Mutating a nanobody against a Sarcina molybdate transport regulator

The target is the molybdate transport system regulatory protein of an unclassified Sarcina, or possibly one domain of it.

Target: MDNLSSENKKGPLGTSVQVRLTAQDIIFGPGKAMLLEYIEATGSIQEACARMELSYSKGSRMIKKAEKQLGFRLLERRIGGSGGGGSRLTPEAKDLLKKYQALVQRVREDADKAFREIFLS

Starting nanobody, numbered sequentially: QVQLVESGGGSVQAGGSLRLSCAASGVDFSILTLGWFRQAPGKQREFVAAINLVIDSTYYADSVKGRFTITRDNAKNTMYLQMDSLKPEDTAVYYCNARRSGDPYGRDSYWGQGTQVTVSS

Predicted structure:
Amino acid sequence: MDNLSSENKKGPLGTSVQVRLTAQDIIFGPGKAMLLEYIEATGSIQEACARMELSYSKGSRMIKKAEKQLGFRLLERRIGGSGGGGSRLTPEAKDLLKKYQALVQRVREDADKAFREIFLS
Amino acid sequence: QVQLVESGGGSVQAGGSLRLSCAASGVDFSILTLGWFRQAPGKQREFVAAINLVIDSTYYADSVKGRFTITRDNAKNTMYLQMDSLKPEDTAVYYCNARRSGDPYGRDSYWGQGTQVTVSS
Repeated sequence: MDNLSSENKKGPLGTSVQVRLTAQDIIFGPGKAMLLEYIEATGSIQEACARMELSYSKGSRMIKKAEKQLGFRLLERRIGGSGGGGSRLTPEAKDLLKKYQALVQRVREDADKAFREIFLS
Repeated sequence: QVQLVESGGGSVQAGGSLRLSCAASGVDFSILTLGWFRQAPGKQREFVAAINLVIDSTYYADSVKGRFTITRDNAKNTMYLQMDSLKPEDTAVYYCNARRSGDPYGRDSYWGQGTQVTVSS
């Protein structure tokens, strides 16, 4: 049934959950959330993409597709920026991230509870 | 190299308070979330609280909401967990955690050694 004793070098048996927002297809998920967070942390789409091992063109397309599907801008130009490296999140994108991360945390807690009830009972 | 050191654990009577500290070193811009987990004997490690460093949002497990407060002192590279109204069920080893946001698998996750909290009835 439940074999927690097999976890001598690794953590105990548990769950891993990914959450994606959808409408017609996938709009937003872990990859886009991480990309937006790296853009805010670095101020640079190029640097964010590099840290995720994405091409700039792929990262930019991910953002533009999400913006079209969400109906609002995710990025704006940083004050005093130069060239293509000067970006920051819009207030709407920050709000989206806050809500998304809250949802993910709640889902993970609910999954952990269900796992205990189903696998450990 | 990311290193996390917890302190502030100890024994306290039910209804009491403790403040945990997590000193972080080697944290770079790729680490977007700091948090606390706990593990009671014979149980799975469970989420307690987190702070997202990019959007300054905090998240709490339902079992600790209203009783625990996570904070950060950027000048000292230290995260705190203020634990009030402690209950015997809060007895556990508390772990400081640092991770990239959006990485639920923990591969890019760092853990401290833990600090024991014991709450007597």

All structures and binding outcomes here are computed predictions, and none has been measured.

The first step, L32Y/S101T, is predicted to weaken binding. The binder's CDR1 residue L32 lies against target E37 and Y38, whereas the bulkier tyrosine finds no stable contact. In CDR3, T101 trades serine's faint touch on target M34 for contact with E37, and framework Q44 loses its hold on target P12 and L13. The starting design remains the incumbent.

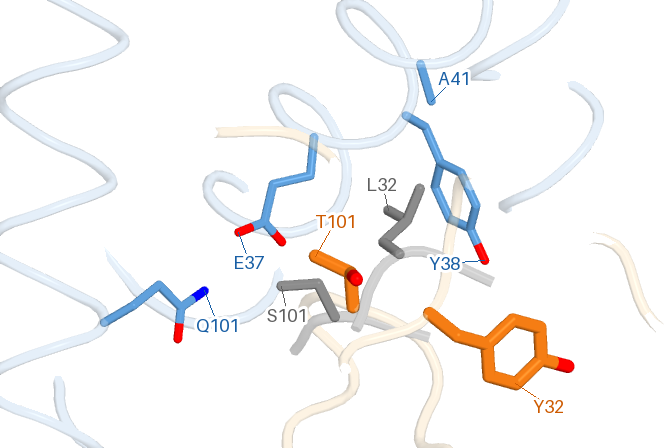
L32Y/S101T near target E37, Y38 and A41, with old side chains gray, new ones orange and target residues blue. These views use one predicted model apiece and draw its polar contacts as dashes; the discussion ignores those that don't recur across predictions.

With L32F/Y59A, the modelled interface deteriorates sharply, and no reliable binding arrangement emerges. Position 32 again receives a ring, while CDR2 loses the tyrosine covering target Q101 and A102. Alanine probably cannot span that surface, but either mutation could be responsible.

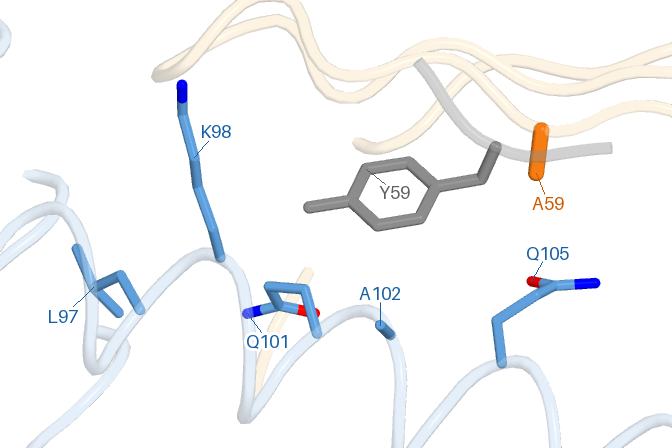
Y59A beside target K98, Q101 and A102.

N52W/Y59N is expected to reduce affinity greatly. In CDR2, the small amide that hydrogen-bonds to target E37 becomes a bulky indole, and the ring over target Q101 and A102 disappears. The complex is too uncertain to show what the replacements touch.

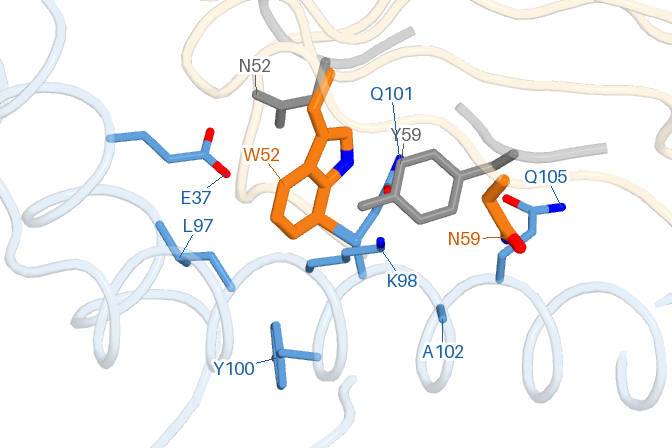
N52W/Y59N with target E37, Q101 and A102.

L32S/R100N leaves predicted binding about the same. Serine exchanges leucine's contacts with target E37 and Y38 for a hydrogen bond to E37. In CDR3, N100 rests on target M34, where arginine only grazed Y38. Gains and losses may cancel, and the incumbent stays.

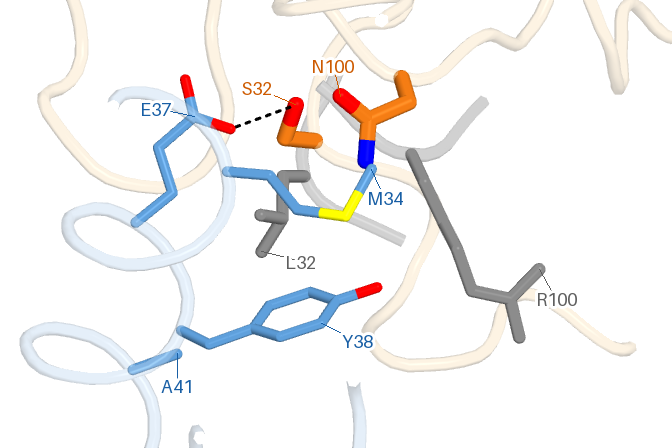
L32S/R100N near target M34, E37 and Y38.

With F29S/R100K, the modelled interaction gets stronger. In CDR1, F29 simply leans on target R51, while serine hydrogen-bonds to it, with the backbone also taking part. K100 adds a backbone hydrogen bond to target Y38. These polar links plausibly outweigh the lost ring, though the credit cannot be divided. This becomes the incumbent.

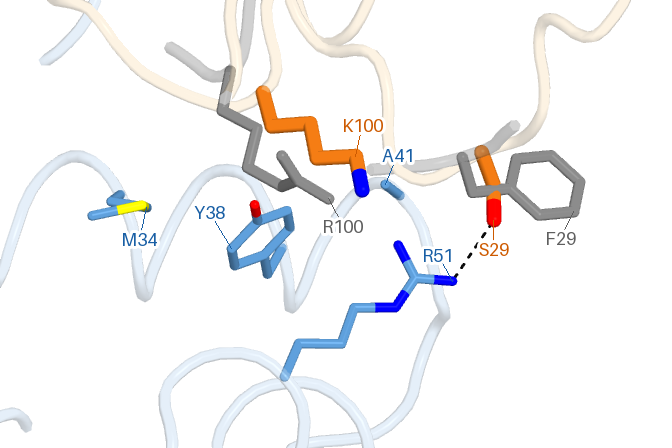
F29S/R100K with target Y38 and R51.

S57G/Y59D is predicted to weaken binding substantially. Glycine gives up the CDR2 serine's contact with target K98. Y59 in the incumbent hydrogen-bonds to the K98 backbone and covers Q101 and A102, but the short, charged aspartate meets only target Q105. The binder shifts, suggesting that this loop helps position it.

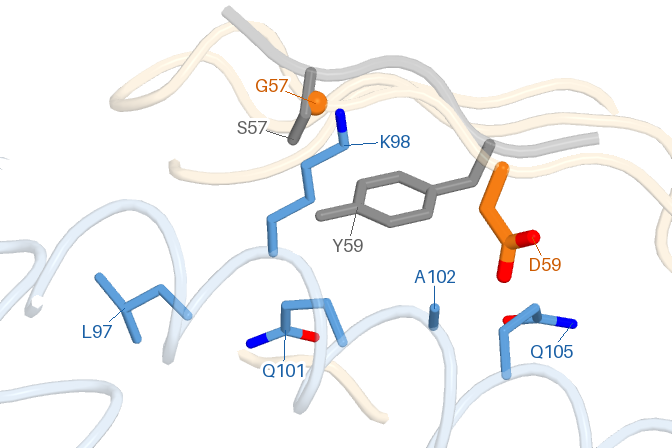
S57G/Y59D along target K98, Q101, A102 and Q105.

The modelled interface deteriorates with S29T/N52G. Threonine preserves the hydrogen bonds to target R51 and adds contact with A41, but glycine has no side chain to bond with target E37. That makes N52G the likelier cause, although binder I55 also loses target K94, and K100 its bond to Y38.

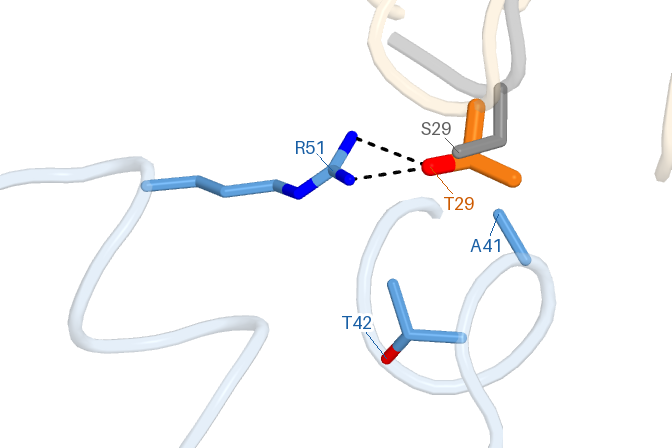
S29T beside target A41, T42 and R51.

S30I/L32I is expected to enhance affinity. CDR1's S30 hardly reaches target Y38 and R51, whereas isoleucine settles against both and against T42. I32 keeps leucine's contacts with target E37 and Y38. The added nonpolar contact probably compensates for binder S29 losing its bonds to R51. Both mutations are carried forward.

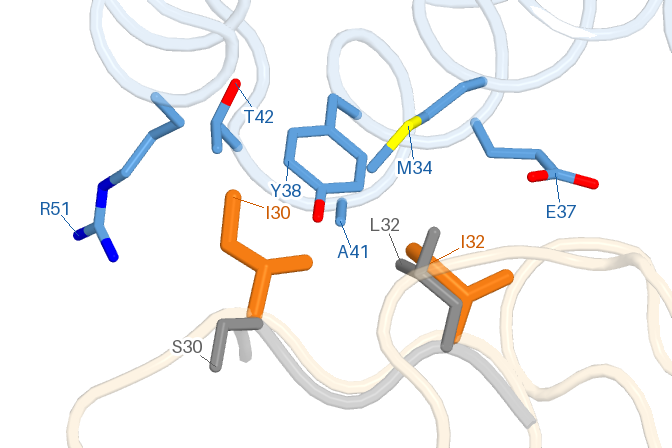
S30I/L32I among target E37, Y38, T42 and R51.

I30W/P104N is predicted to strengthen binding. Tryptophan gives up target T42 but keeps Y38 and R51, and an indole is well suited to aromatic and arginine neighbours. Binder S29 regains its bonds to R51 and touches A41. In CDR3, N104 loses proline's contact with target Q105, and the backbone bonds from binder K100 and G102 disappear. The gain may therefore come from CDR1, though neither mutation is tested alone. This is the new incumbent.

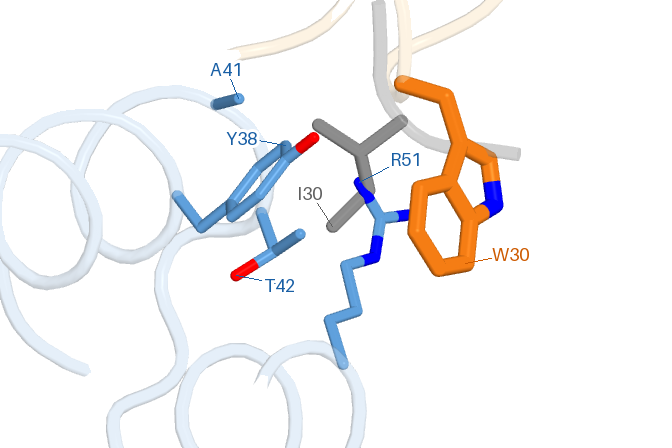
I30W beside target Y38, T42 and R51.

With I55S/S101A, the modelled interaction gets much weaker, and the binder has no dependable placement. CDR2's I55 normally sits against target K94, L97 and K98, a greasy patch given the lysines' carbon chains, which serine should cover poorly. Binder S101 by now nestles against target M34 and Y38, bonding to E37 and, through its backbone, to Y38. Alanine lacks its hydroxyl.

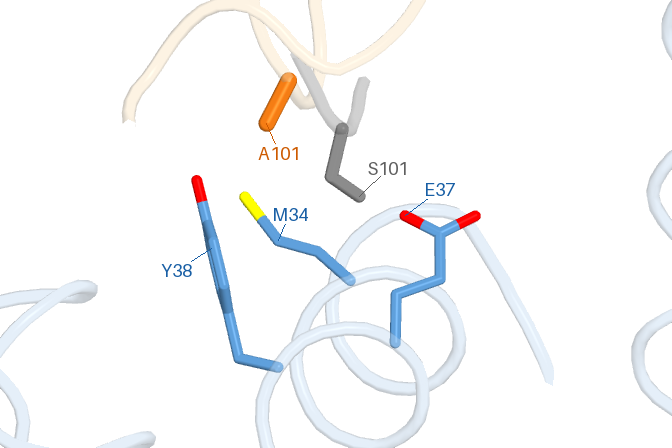
S101A near target M34, E37 and Y38.

V54M/S101R is expected to reduce affinity considerably. CDR2's compact V54 touches target E37, E40 and A41, but methionine retains only E37. R101 keeps only target M34, forming no salt bridge with E37. The binder moves, S29 loses target R51, and binder R99 approaches the like-charged target R108. The longer side chains may not fit the original arrangement.

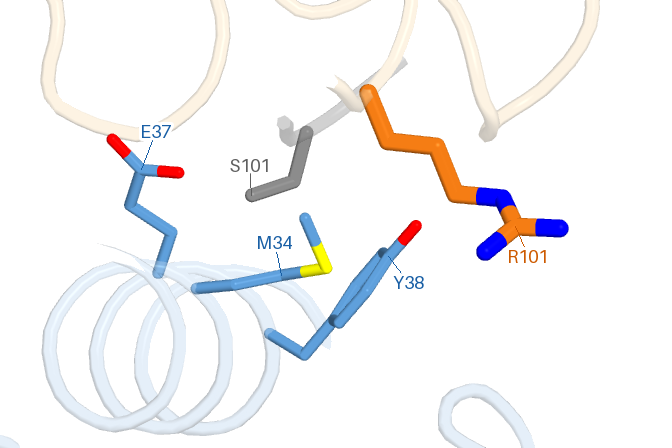
S101R near target M34, E37 and Y38.

The modelled interface deteriorates markedly with W30E/Y59T. Glutamate stays against target R51 but loses Y38, so a complementary charge does not rescue this pair. Threonine keeps none of Y59's contacts with target K98, Q101 and A102, presumably for lack of reach.

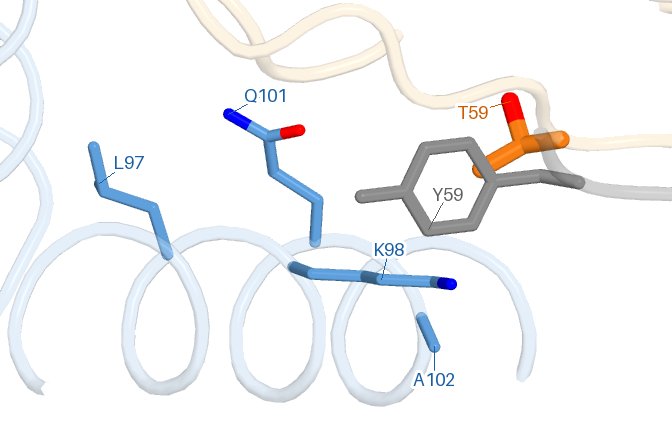
Y59T beside target K98, Q101 and A102.

Y59H/S101L is predicted to weaken binding severely, leaving no trustworthy model of the complex. Histidine is aromatic but probably too short to copy tyrosine's bond to the target K98 backbone, and leucine lacks the hydroxyl to bond with target E37. Their separate effects are unknown.

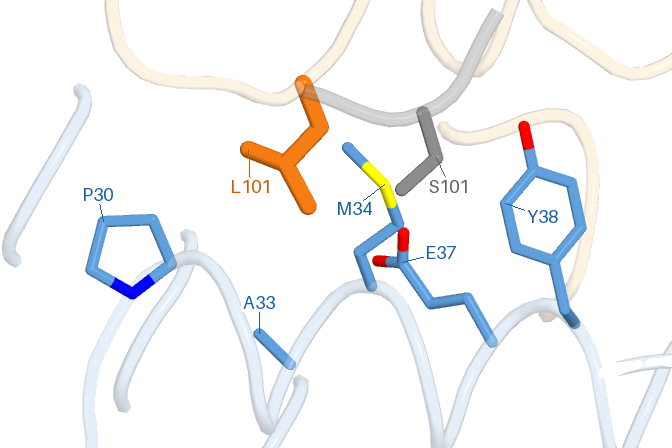
S101L among target M34, E37 and Y38.

With S101M/D103Q, the modelled interaction gets far weaker. Neutral glutamine gives up CDR3's salt bridge from D103 to target R108 and hydrogen-bonds to target E53 instead. M101 leaves target M34 and E37 for Y38, T42 and R51. The binder is displaced and S29 loses R51, so the new contacts appear to be poor substitutes.

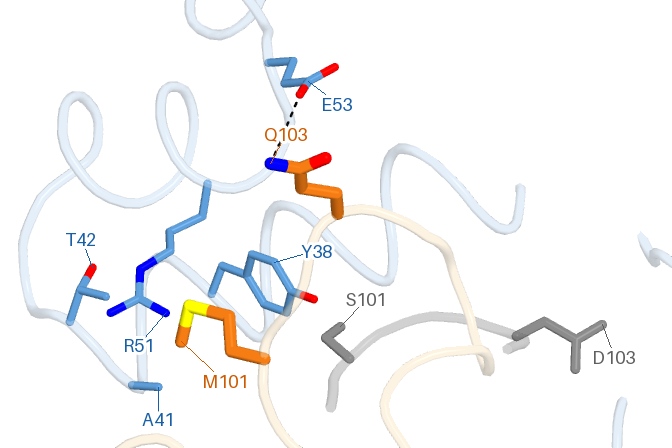
S101M/D103Q near target Y38, T42, R51 and E53, with the old binder laid onto the new pose.

I32Y/S101L is expected to reduce affinity by a wide margin. Y32 only brushes target E37, where isoleucine contacts both E37 and Y38. L101 touches those residues but without serine's hydrogen bonds. Again the binder shifts, S29 loses target R51 and binder R99 nears target R108, consistent with too much bulk against this helix.

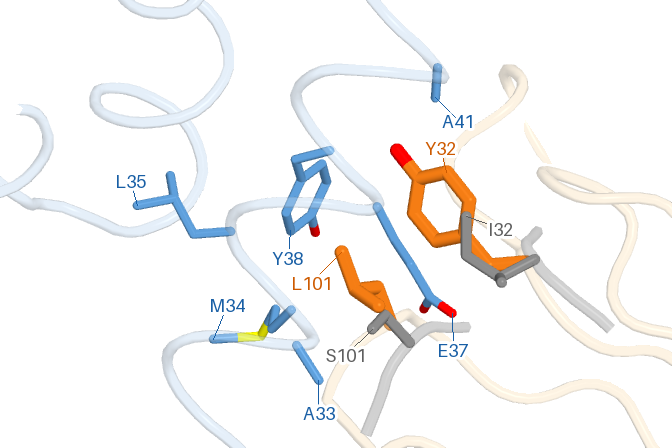
I32Y/S101L beside target M34, E37 and Y38.

The best design overall is the incumbent from the I30W/P104N step. It carries F29S/S30W/L32I/R100K/P104N relative to the start, has a confidently modelled interface and is predicted to bind far more strongly.

Final nanobody: QVQLVESGGGSVQAGGSLRLSCAASGVDSWIITLGWFRQAPGKQREFVAAINLVIDSTYYADSVKGRFTITRDNAKNTMYLQMDSLKPEDTAVYYCNARKSGDNYGRDSYWGQGTQVTVSS

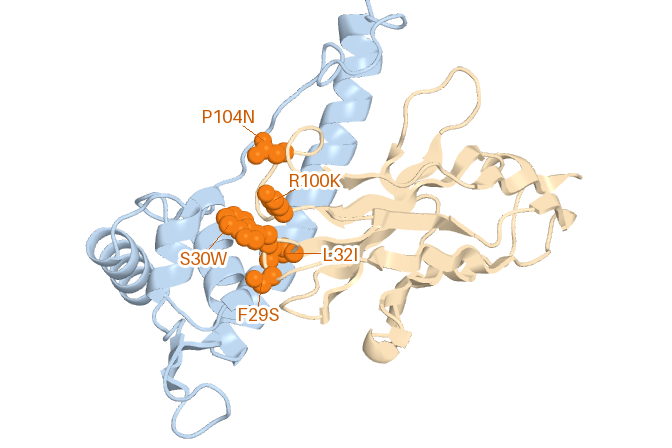
The final complex, with the target pale blue, the binder pale orange and side chains that differ from the start as orange spheres.

Around target E37, Y38 and R51, the predictions favor a small hydrogen-bonding residue at binder position 29, a large hydrophobic one such as tryptophan at 30 and an aliphatic one at 32. They also favor keeping binder N52 and S101 as hydrogen-bond partners for E37, with compact V54 alongside.

On the target helix running from K94 to E109, the favored binder has hydrophobic I55 against K94, L97 and K98, S57 beside K98, and Y59 bonding to the K98 backbone while covering Q101 and A102. Framework F47 lies on target Q105 and E109, and acidic D103 pairs with target R108, which binder Y105 also touches.

The predictions disfavor rings at binder position 32, replacing Y59 or S101, and removing the side chains that meet target E37, the K98 patch or R108. Since every step changes two residues, these are inferences from pairs, best supported where the pattern recurs, at positions 32, 59 and 101.